Client: What is the target, and where does the antibody sit on it?

Consultant: It is an acyl carrier protein from Paenibacillus. The antibody Fv is modelled against a mostly helical surface that mixes hydrophobic and charged side chains, with acidic loops alongside. All structures and binding changes here are computed predictions, not experimental observations.

Client: These are the sequences, numbered sequentially along each chain rather than by an antibody scheme.

Target: MELSKENIKQLISNVIEVTGEEGADTPLVIGDDVPLDTLGLDSMSFIRLILAIEQAFGIEFADEALMMENFETVNKIVEHVAKVTMVQPSP

Starting design: VH: QVQLVQSGAEVKKPGSSVKVSCKASGYTFTESYWNWVRQAPGQGLEWMGEIDPENGKTYYNEKFKAKATITADKSTSTAYMELSSLRSEDTAVYYCARVSPDGEELYTYWGQGTTVTVSS VL: DIQMTQSPSSLSASVGDRVTITCRASQDILIFLNWYQQKPGKAPKLLIYYADELSSGVPSRFSGSGSGTDFTFTISSLQPEDIATYFCQQDYVRPLTFGGGTKVEIK

Folding the sequences together gives this model.
């Protein structure tokens, strides 16, 4: 998957419940700096989000990087994925 | 031990409604949604919708949105599903289910099912 | 909606046989696929989650594999108590959807 805010937002919308609008039929709108816990991120959905990102980008986060704070917003997620992708050895 | 216990079987006439209950005991799930699943006789499984018991937020499968109303009562650990304007094709077994994380493992709990029969 | 195409719809095998059931998603669901066992008159029982993780208390003869759109469920040595219908189910995108089921019988 290509690293972009739009692709990260799609992964988020698939793995977490969005709170905020009654009826739950409204399309998910995620701001780049909106804390994801205000959108429904909890411990279970955090694990699912990590698995989704690792699978989609073919990466594995180090254990010390697996803190909810590091995945608080779309922008923070993009930054962490970019760091892992940039430091991974190329053949 | 965790159990989901559903209300008993119902026989209903076309045009009526029914409310099925599902009560959790033994353990309360604070990060888990109630799910409702339908199985028509001799058929596969269909997910109908879910509810977050903490805030009452629902998501419905569009197929069932006009048929079903899902609610929950956090104080009694009970979820409900009301089916309206019943027709013969609503005859099915209706299950409630929940998922509970325990460390890195996931557990699922299913009610025993509630048979709703709609006949004239 | 994500369609789950499960195959075969039924099979007969002998005790001790390897049984393989496949499930194809109409779009990428990563690893968010579950396998359920259902015996007549009973609720479904989760066997496998995250495509290949064995649920607690499930015998090791059951296994799953796959990612993306193509998934496989295997019973390495079929036992008499494995007579049931097996369903795949995705939980990645709402609405959650099930495969059509595979009825497994002993011949």
């Amino acid at each position: 998957m290509e690293l972009s805010k739009e692709n990260i937002k799609q992964l988020i919308s698939n793995v977490i419940e969005v709170t905020g609008e009654e009826g739950a039929d409204t399309p998910l709108v995620i701001g780049d700096d909106v804390p994801l816990d205000t959108l429904g991120l909890d411990s279970m959905s955090f694990i699912r989000l990590i698995l989704a990102i690792e699978q989609a980008f073919g990466i594995e986060f180090a254990d010390e990087a697996l803190m909810m704070e590091n995945f608080e917003t779309v922008n923070k997620i993009v930054e962490h994925v970019a760091k892992v992708t940039m430091v991974q050895p190329s053949p | 031990q965790v159990q989901l216990v559903q209300s008993g079987a119902e026989v209903k006439k076309p045009g009526s409604s029914v409310k099925v209950s599902c009560k959790a005991s033994g353990y309360t799930f604070t990060e888990s949604y109630w799910n409702w699943v339908r199985q028509a006789p001799g058929q596969g499984l269909e997910w109908m919708g879910e509810i977050d018991p903490e805030n009452g937020k629902t998501y419905y499968n569009e197929k069932f949105k006009a048929k079903a109303t899902i609610t929950a009562d956090k104080s009694t650990s009970t979820a409900y599903m009301e089916l309206s304007s019943l027709r013969s094709e609503d005859t099915a077994v209706y299950y409630c289910a929940r998922v509970s994380p325990d460390g890195e493992e996931l557990y699922t709990y299913w009610g025993q099912g509630t048979t709703v029969t709609v006949s004239s | 909606d994500i369609q789950m195409t499960q195959s075969p719809s039924s099979l007969s095998a002998s005790v001790g046989d390897r049984v393989t059931i496949t499930c194809r998603a109409s779009q990428d669901i990563l690893i968010f696929l579950n396998w359920y066992q259902q015996k007549p008159g009973k609720a479904p029982k989760l066997l496998i989650y995250y495509a290949d993780e064995l649920s607690s208390g499930v015998p090791s003869r059951f296994s799953g594999s796959g990612s993306g759109t193509d998934f496989t469920f295997t019973i390495s040595s079929l036992q008499p108590e494995d007579i049931a219908t097996y369903f795949c189910q995705q939980d990645y995108v709402r609405p959650l959807t099930f495969g059509g089921g595979t009825k497994v019988e002993i011949k």

Each candidate is made from the best design so far, the parent. How does heavy-chain E50L + light-chain V93F fare?

Consultant: It underperforms the starting design in silico. Heavy-chain Glu50, in CDR-H2, lies near the like-charged target Glu17, and light-chain Val93, in CDR-L3, only grazes target Asn14. Removing a repulsion and enlarging a marginal contact sound helpful, so the old contacts don't explain the result, and the candidate cannot be placed reliably enough to show new ones.

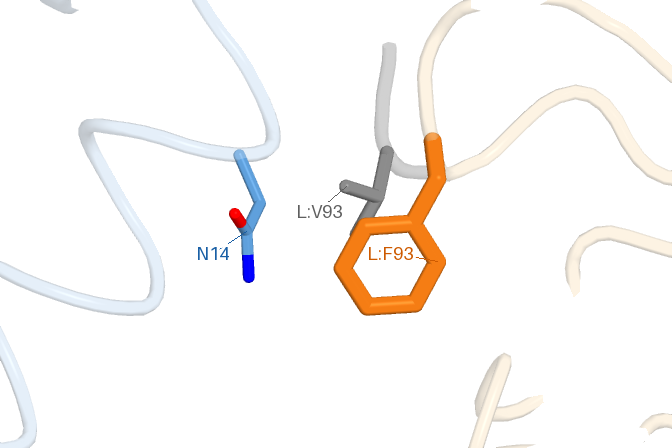
Light-chain V93F beside target Asn14, with the old side chain gray, the new one orange and the target's residues blue. Each close-up shows one of several predicted models, with close polar atoms joined by dashes; the text follows the consensus of the predictions, so the two can differ.

Client: What about light-chain I31A + Y92R?

Consultant: That is computed to be strongly unfavorable. In the parent, Ile31 of CDR-L1 rests against target Leu51 and Gln55, while Tyr92 of CDR-L3 lies against target Asn14 and hydrogen-bonds to it. The candidate's placement is uncertain, but alanine plausibly gives up hydrophobic contact, and a flexible, charged arginine is a poor stand-in for an aromatic ring.

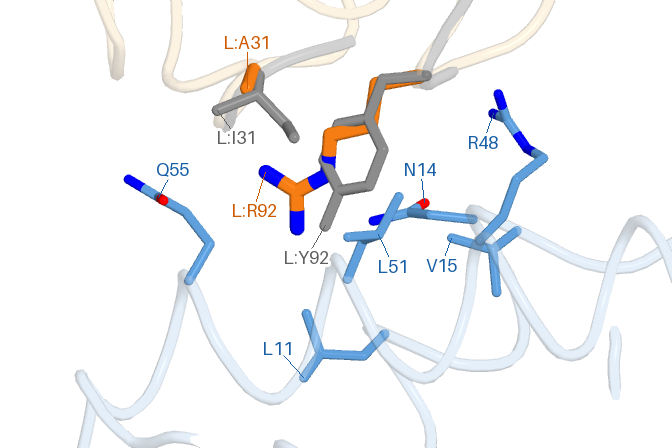
Light-chain I31A + Y92R laid onto the parent's pose, with target Leu11, Asn14, Val15, Arg48, Leu51 and Gln55.

Client: And heavy-chain K57Y + light-chain Y92H?

Consultant: It underperforms badly in silico, with no dependable binding geometry. The parent's heavy-chain Lys57, in CDR-H2, touches target Thr19, in an acidic stretch that may suit its positive charge. Histidine at light-chain 92 keeps a ring but may be too short to reproduce tyrosine's hydrogen bond to target Asn14. Either mutation could be responsible.

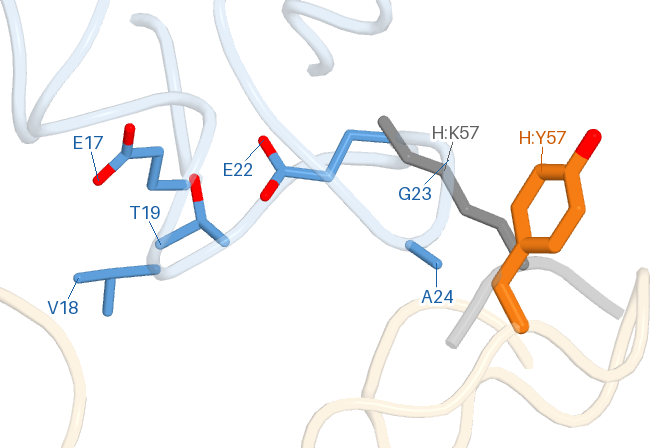
Heavy-chain K57Y with target Glu17, Val18, Thr19 and Glu22.

Client: What happens with light-chain Y50H + D91E?

Consultant: The pair is computed to be very unfavorable. The parent's Asp91, in CDR-L3, holds target Arg48 through a salt bridge and a backbone hydrogen bond, and its Tyr50, in CDR-L2, covers target Leu51. Glutamate keeps the charge, but its extra carbon may misalign the salt bridge, while histidine offers leucine a smaller, more polar face. Without a trustworthy new structure, both remain inferences.

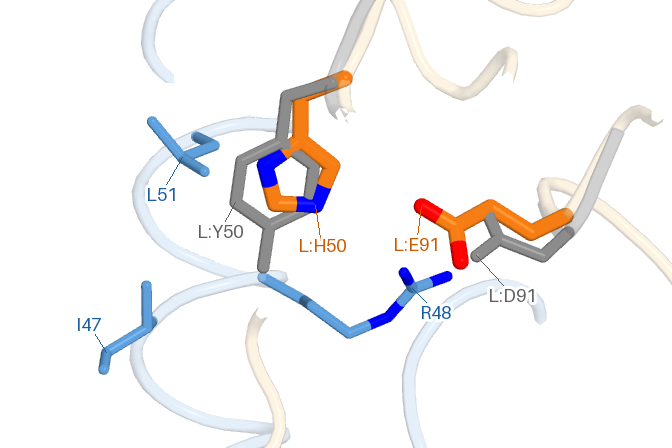
Light-chain Y50H + D91E laid onto the parent's pose, with target Ile47, Arg48 and Leu51.

Client: How does light-chain L30V + F32I compare?

Consultant: In silico it underperforms by a wide margin. Both positions are in CDR-L1, where Leu30 meets target Ala52 and Gln55, and Phe32 spreads across target Arg48, Leu51 and Ala52. The new contacts are unresolved. Both replacements stay hydrophobic but are smaller and branch next to the backbone, so reach and shape probably matter against this helix.

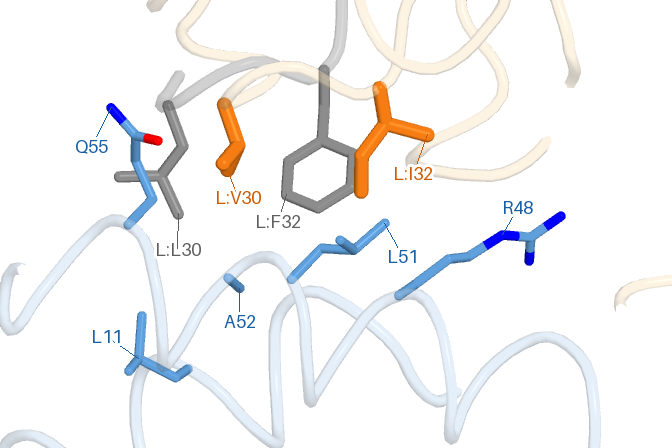
Light-chain L30V + F32I with target Leu11, Arg48, Leu51, Ala52 and Gln55.

Client: What about heavy-chain D52H + Y59I + light-chain V93I?

Consultant: This candidate outperforms the starting design in silico and becomes the parent. In CDR-H2, heavy-chain Tyr59 has no steady target contact, whereas Ile59 settles against target Glu17 and Thr19. Light-chain Ile93, one carbon larger than valine, turns a glancing touch on target Asn14 into fuller contact. Heavy-chain 52 has no lasting contact before or after. Better packing is a likely reason, since even polar residues offer carbon surface, but no single mutation can take the credit.

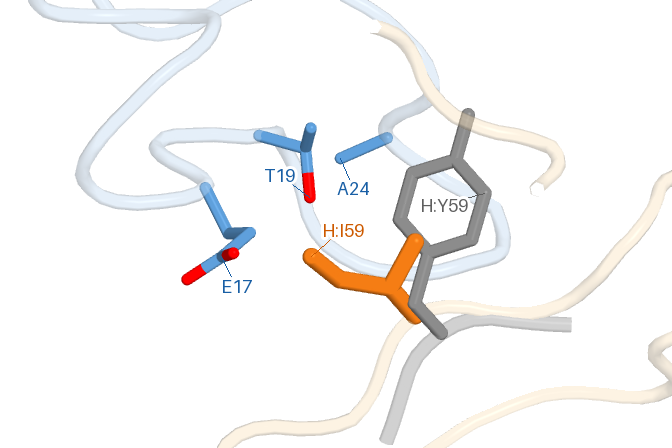
Heavy-chain Y59I with target Glu17, Thr19 and Ala24.

Client: On that parent, what does light-chain F32W + I93H do?

Consultant: It is computed to be highly unfavorable, and no reliable complex emerges. This parent's Phe32 lies against target Arg48 and Ala52, where tryptophan may be too bulky. Histidine also replaces the isoleucine touching target Asn14 with a polar ring, which may fit less well.

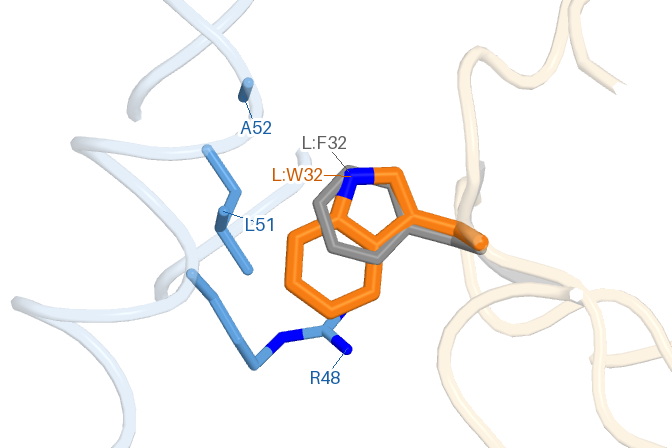
Light-chain F32W laid onto the parent's pose, with target Arg48, Leu51 and Ala52.

Client: And heavy-chain W34I + I59Y?

Consultant: That one underperforms in silico. The restored Tyr59 only brushes target Glu17 and Glu22, where isoleucine sits snugly against target Glu17 and Thr19, and the binder shifts. This fits a preference for isoleucine. However, although heavy-chain 34 in CDR-H1 has no steady target contact either way, losing its tryptophan could alter how the loops are supported.

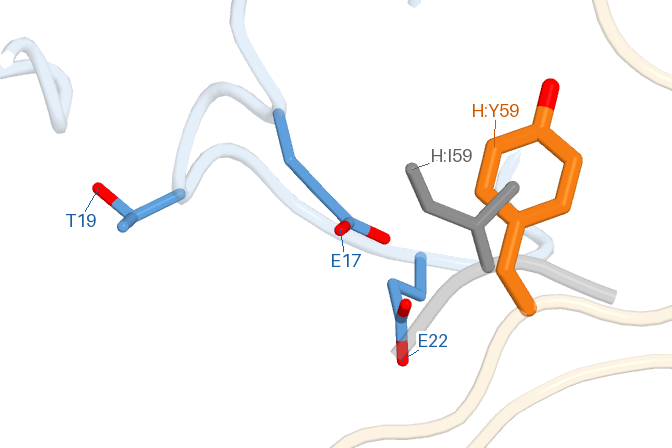
Heavy-chain I59Y with target Glu17, Thr19 and Glu22.

Client: How about heavy-chain S32V + light-chain L30V?

Consultant: The combination is computed to be strongly unfavorable and leaves the binding geometry uncertain. Heavy-chain Ser32, in CDR-H1, makes no consistent target contact, while light-chain Leu30 reaches target Ala52 and Gln55. Both candidates carrying L30V do poorly, suggesting valine is too short, though each has a second mutation.

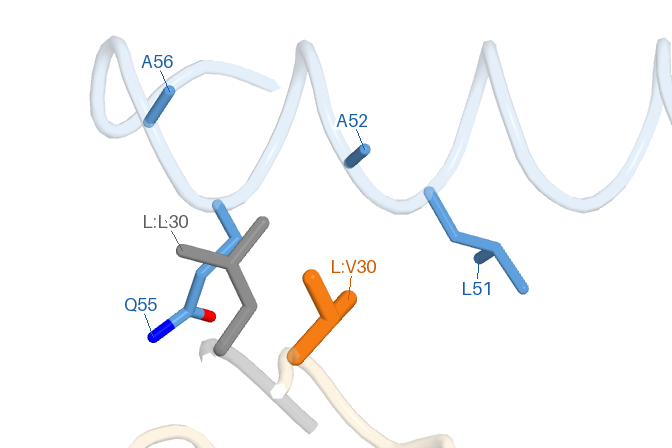
Light-chain L30V with target Leu51, Ala52, Gln55 and Ala56.

Client: What comes of light-chain D91F + I93P?

Consultant: It underperforms severely in silico, with no credible placement. Phenylalanine cannot replace the parent's salt bridge from Asp91 to target Arg48. Proline removes the isoleucine lying against target Asn14 and constrains the backbone, which might distort CDR-L3.

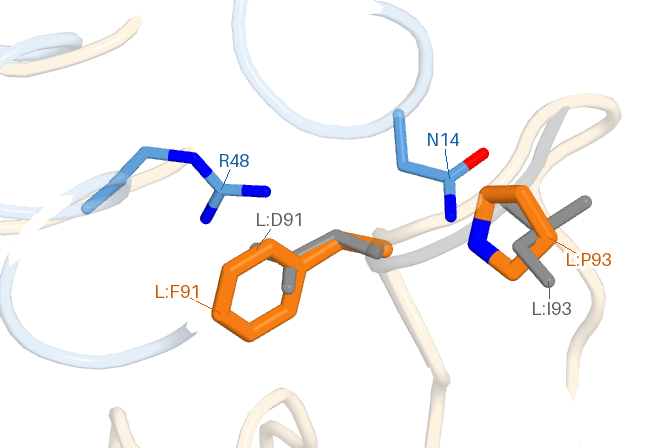
Light-chain D91F + I93P laid onto the parent's pose, with target Asn14 and Arg48.

Client: And light-chain F32Y + Y50F?

Consultant: This is computed to be very unfavorable too. The parent's Phe32 contacts target Arg48 and Ala52, and its Tyr50 contacts target Arg48 and Leu51. One ring gains a hydroxyl and the other loses one. Burying a hydroxyl without a partner can be costly, but the new arrangement is unresolved, and the contacts don't explain so large an effect.

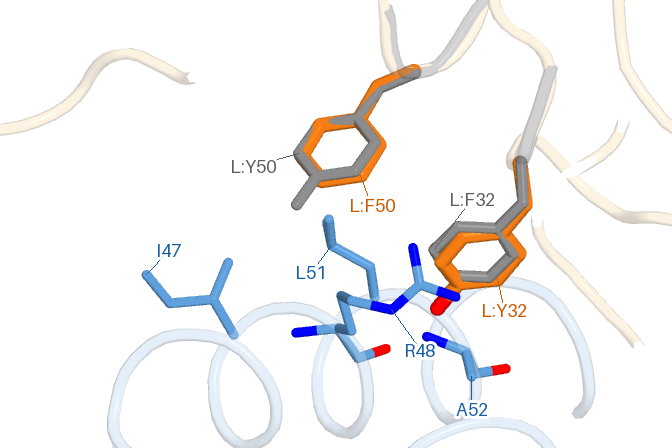
Light-chain F32Y + Y50F laid onto the parent's pose, with target Ile47, Arg48, Leu51 and Ala52.

Client: What does heavy-chain S100Y + P101I do?

Consultant: It is computed to be favorable, and both CDR-H3 mutations pass into the new parent. Heavy-chain Pro101 contacts only target Met44, whereas Ile101 also reaches target Ile47 and Arg48, plausibly covering this largely hydrophobic patch better. Heavy-chain Tyr100 just skims target Met44, where serine has no steady contact.

The binder also shifts. Heavy-chain Tyr33 now lies against target Asp42 and Met44 and hydrogen-bonds to that aspartate, and heavy-chain Glu50 is no longer close to the like-charged target Glu17. In exchange, heavy-chain Lys65 loses a salt bridge to target Asp25, and light-chain Arg94 loses contact with target Glu17. The gain may belong to the whole rearrangement.

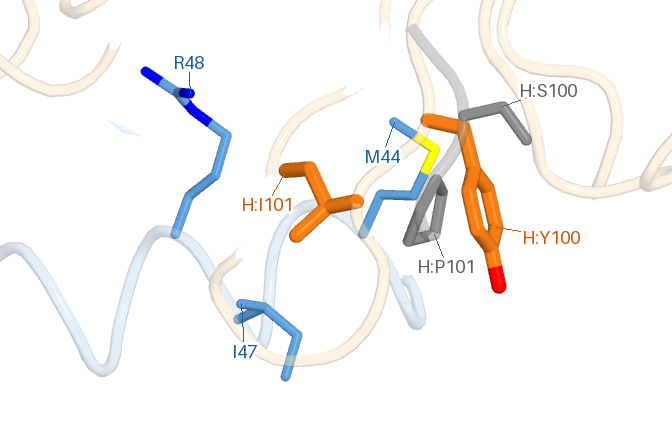
Heavy-chain S100Y + P101I, with the old binder laid onto the new pose, beside target Met44, Ile47 and Arg48.

Client: How does heavy-chain E54N + light-chain Y92F fare?

Consultant: It greatly underperforms the new parent in silico. Heavy-chain Glu54, in CDR-H2, touches target Asp42 despite their like charges, and hydrogen-bonds to the side chain and backbone of target Ser43. Asparagine keeps none of this. Light-chain Phe92 still rests on target Asn14 but lacks the hydroxyl for a hydrogen bond.

Elsewhere, heavy-chain Tyr33 lets go of target Asp42 and Met44, and heavy-chain Glu50 again approaches target Glu17, although light-chain Leu30 gains contact with target Ala56. The lost hydrogen bonds probably contribute, but the two mutations cannot be separated.

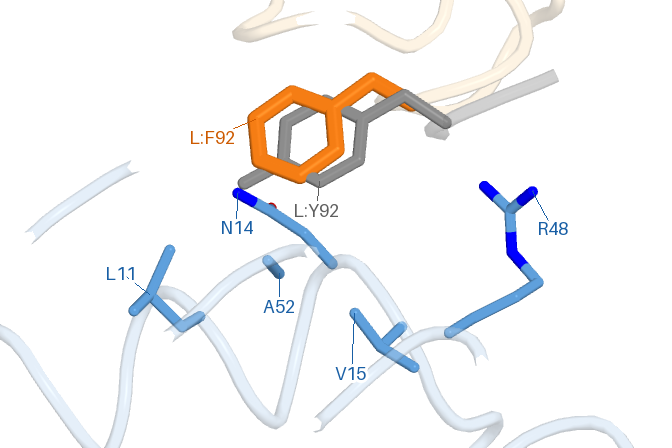
Light-chain Y92F with target Leu11, Asn14, Val15, Arg48 and Ala52.

Client: What about heavy-chain E104Y + light-chain I31P + Y92R?

Consultant: That set is computed to be highly unfavorable, and its contacts cannot be assigned. The parent's heavy-chain Glu104, in CDR-H3, touches target Leu51 and sits near target Glu54. Tyrosine would remove that repulsion, but the light chain also gives up Ile31, which meets target Gln55, and Tyr92, which bonds to target Asn14. Those losses could mask any benefit.

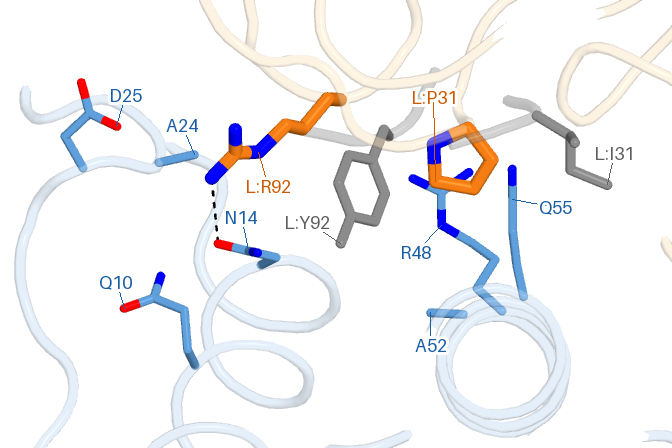
Light-chain I31P + Y92R with target residues including Asn14, Arg48, Ala52 and Gln55.

Client: And heavy-chain E104R + light-chain L96Y?

Consultant: It outperforms the parent in silico, and both mutations are kept. Heavy-chain Arg104 forms a salt bridge with target Glu54, turning repulsion into attraction while giving up the contact with target Leu51. In CDR-L3, light-chain Tyr96 lightly touches target Arg48, where leucine has no steady contact.

Light-chain Arg94 also gains a hydrogen bond to the backbone of target Val15. Meanwhile, heavy-chain Glu54 loses its bond to the backbone of target Ser43, and heavy-chain Ile101 leaves target Met44. Charge reversal is the most plausible explanation, though it is never tested alone.

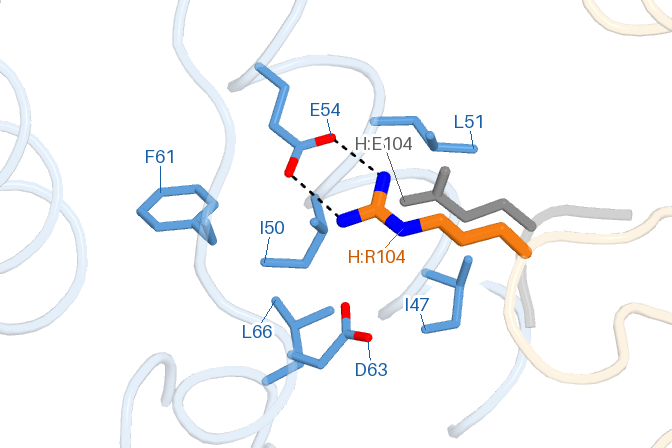
Heavy-chain E104R with target residues including Ile47, Ile50, Leu51 and Glu54.

Client: Which design is best overall?

Consultant: That last candidate, which far outperforms the starting design in silico. It carries heavy-chain D52H + Y59I + S100Y + P101I + E104R and light-chain V93I + L96Y.

Final design: VH: QVQLVQSGAEVKKPGSSVKVSCKASGYTFTESYWNWVRQAPGQGLEWMGEIHPENGKTIYNEKFKAKATITADKSTSTAYMELSSLRSEDTAVYYCARVYIDGRELYTYWGQGTTVTVSS VL: DIQMTQSPSSLSASVGDRVTITCRASQDILIFLNWYQQKPGKAPKLLIYYADELSSGVPSRFSGSGSGTDFTFTISSLQPEDIATYFCQQDYIRPYTFGGGTKVEIK

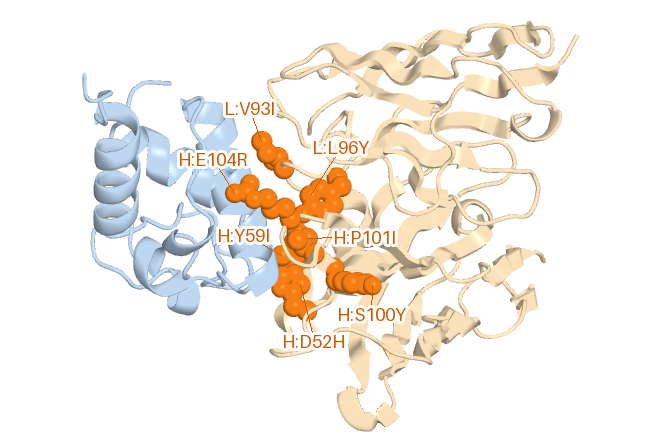
The final complex, with the target pale blue, the binder pale orange and the side chains that differ from the start as orange spheres.

Client: So what does this target want from a binder?

Consultant: The predictions favor preserving the light chain's central contacts: Asp91 paired with target Arg48, Tyr92 hydrogen-bonded to target Asn14, and the aliphatic Leu30 and Ile31 and aromatic Phe32 and Tyr50 covering the target helix from Arg48 to Gln55.

Around these, they favor isoleucine at heavy-chain 59 against target Glu17, at heavy-chain 101 against target Ile47 and Arg48, and at light-chain 93 against target Asn14. They also favor a positive side chain at heavy-chain 104 facing target Glu54, and a pose that lets heavy-chain Tyr33 reach target Asp42 and Met44.

They disfavor shrinking, enlarging or even conservatively replacing the central light-chain residues, and candidates with a ring at light-chain 93 also fall behind. Because every candidate combines mutations, these preferences are firmer for the combinations than for any one position.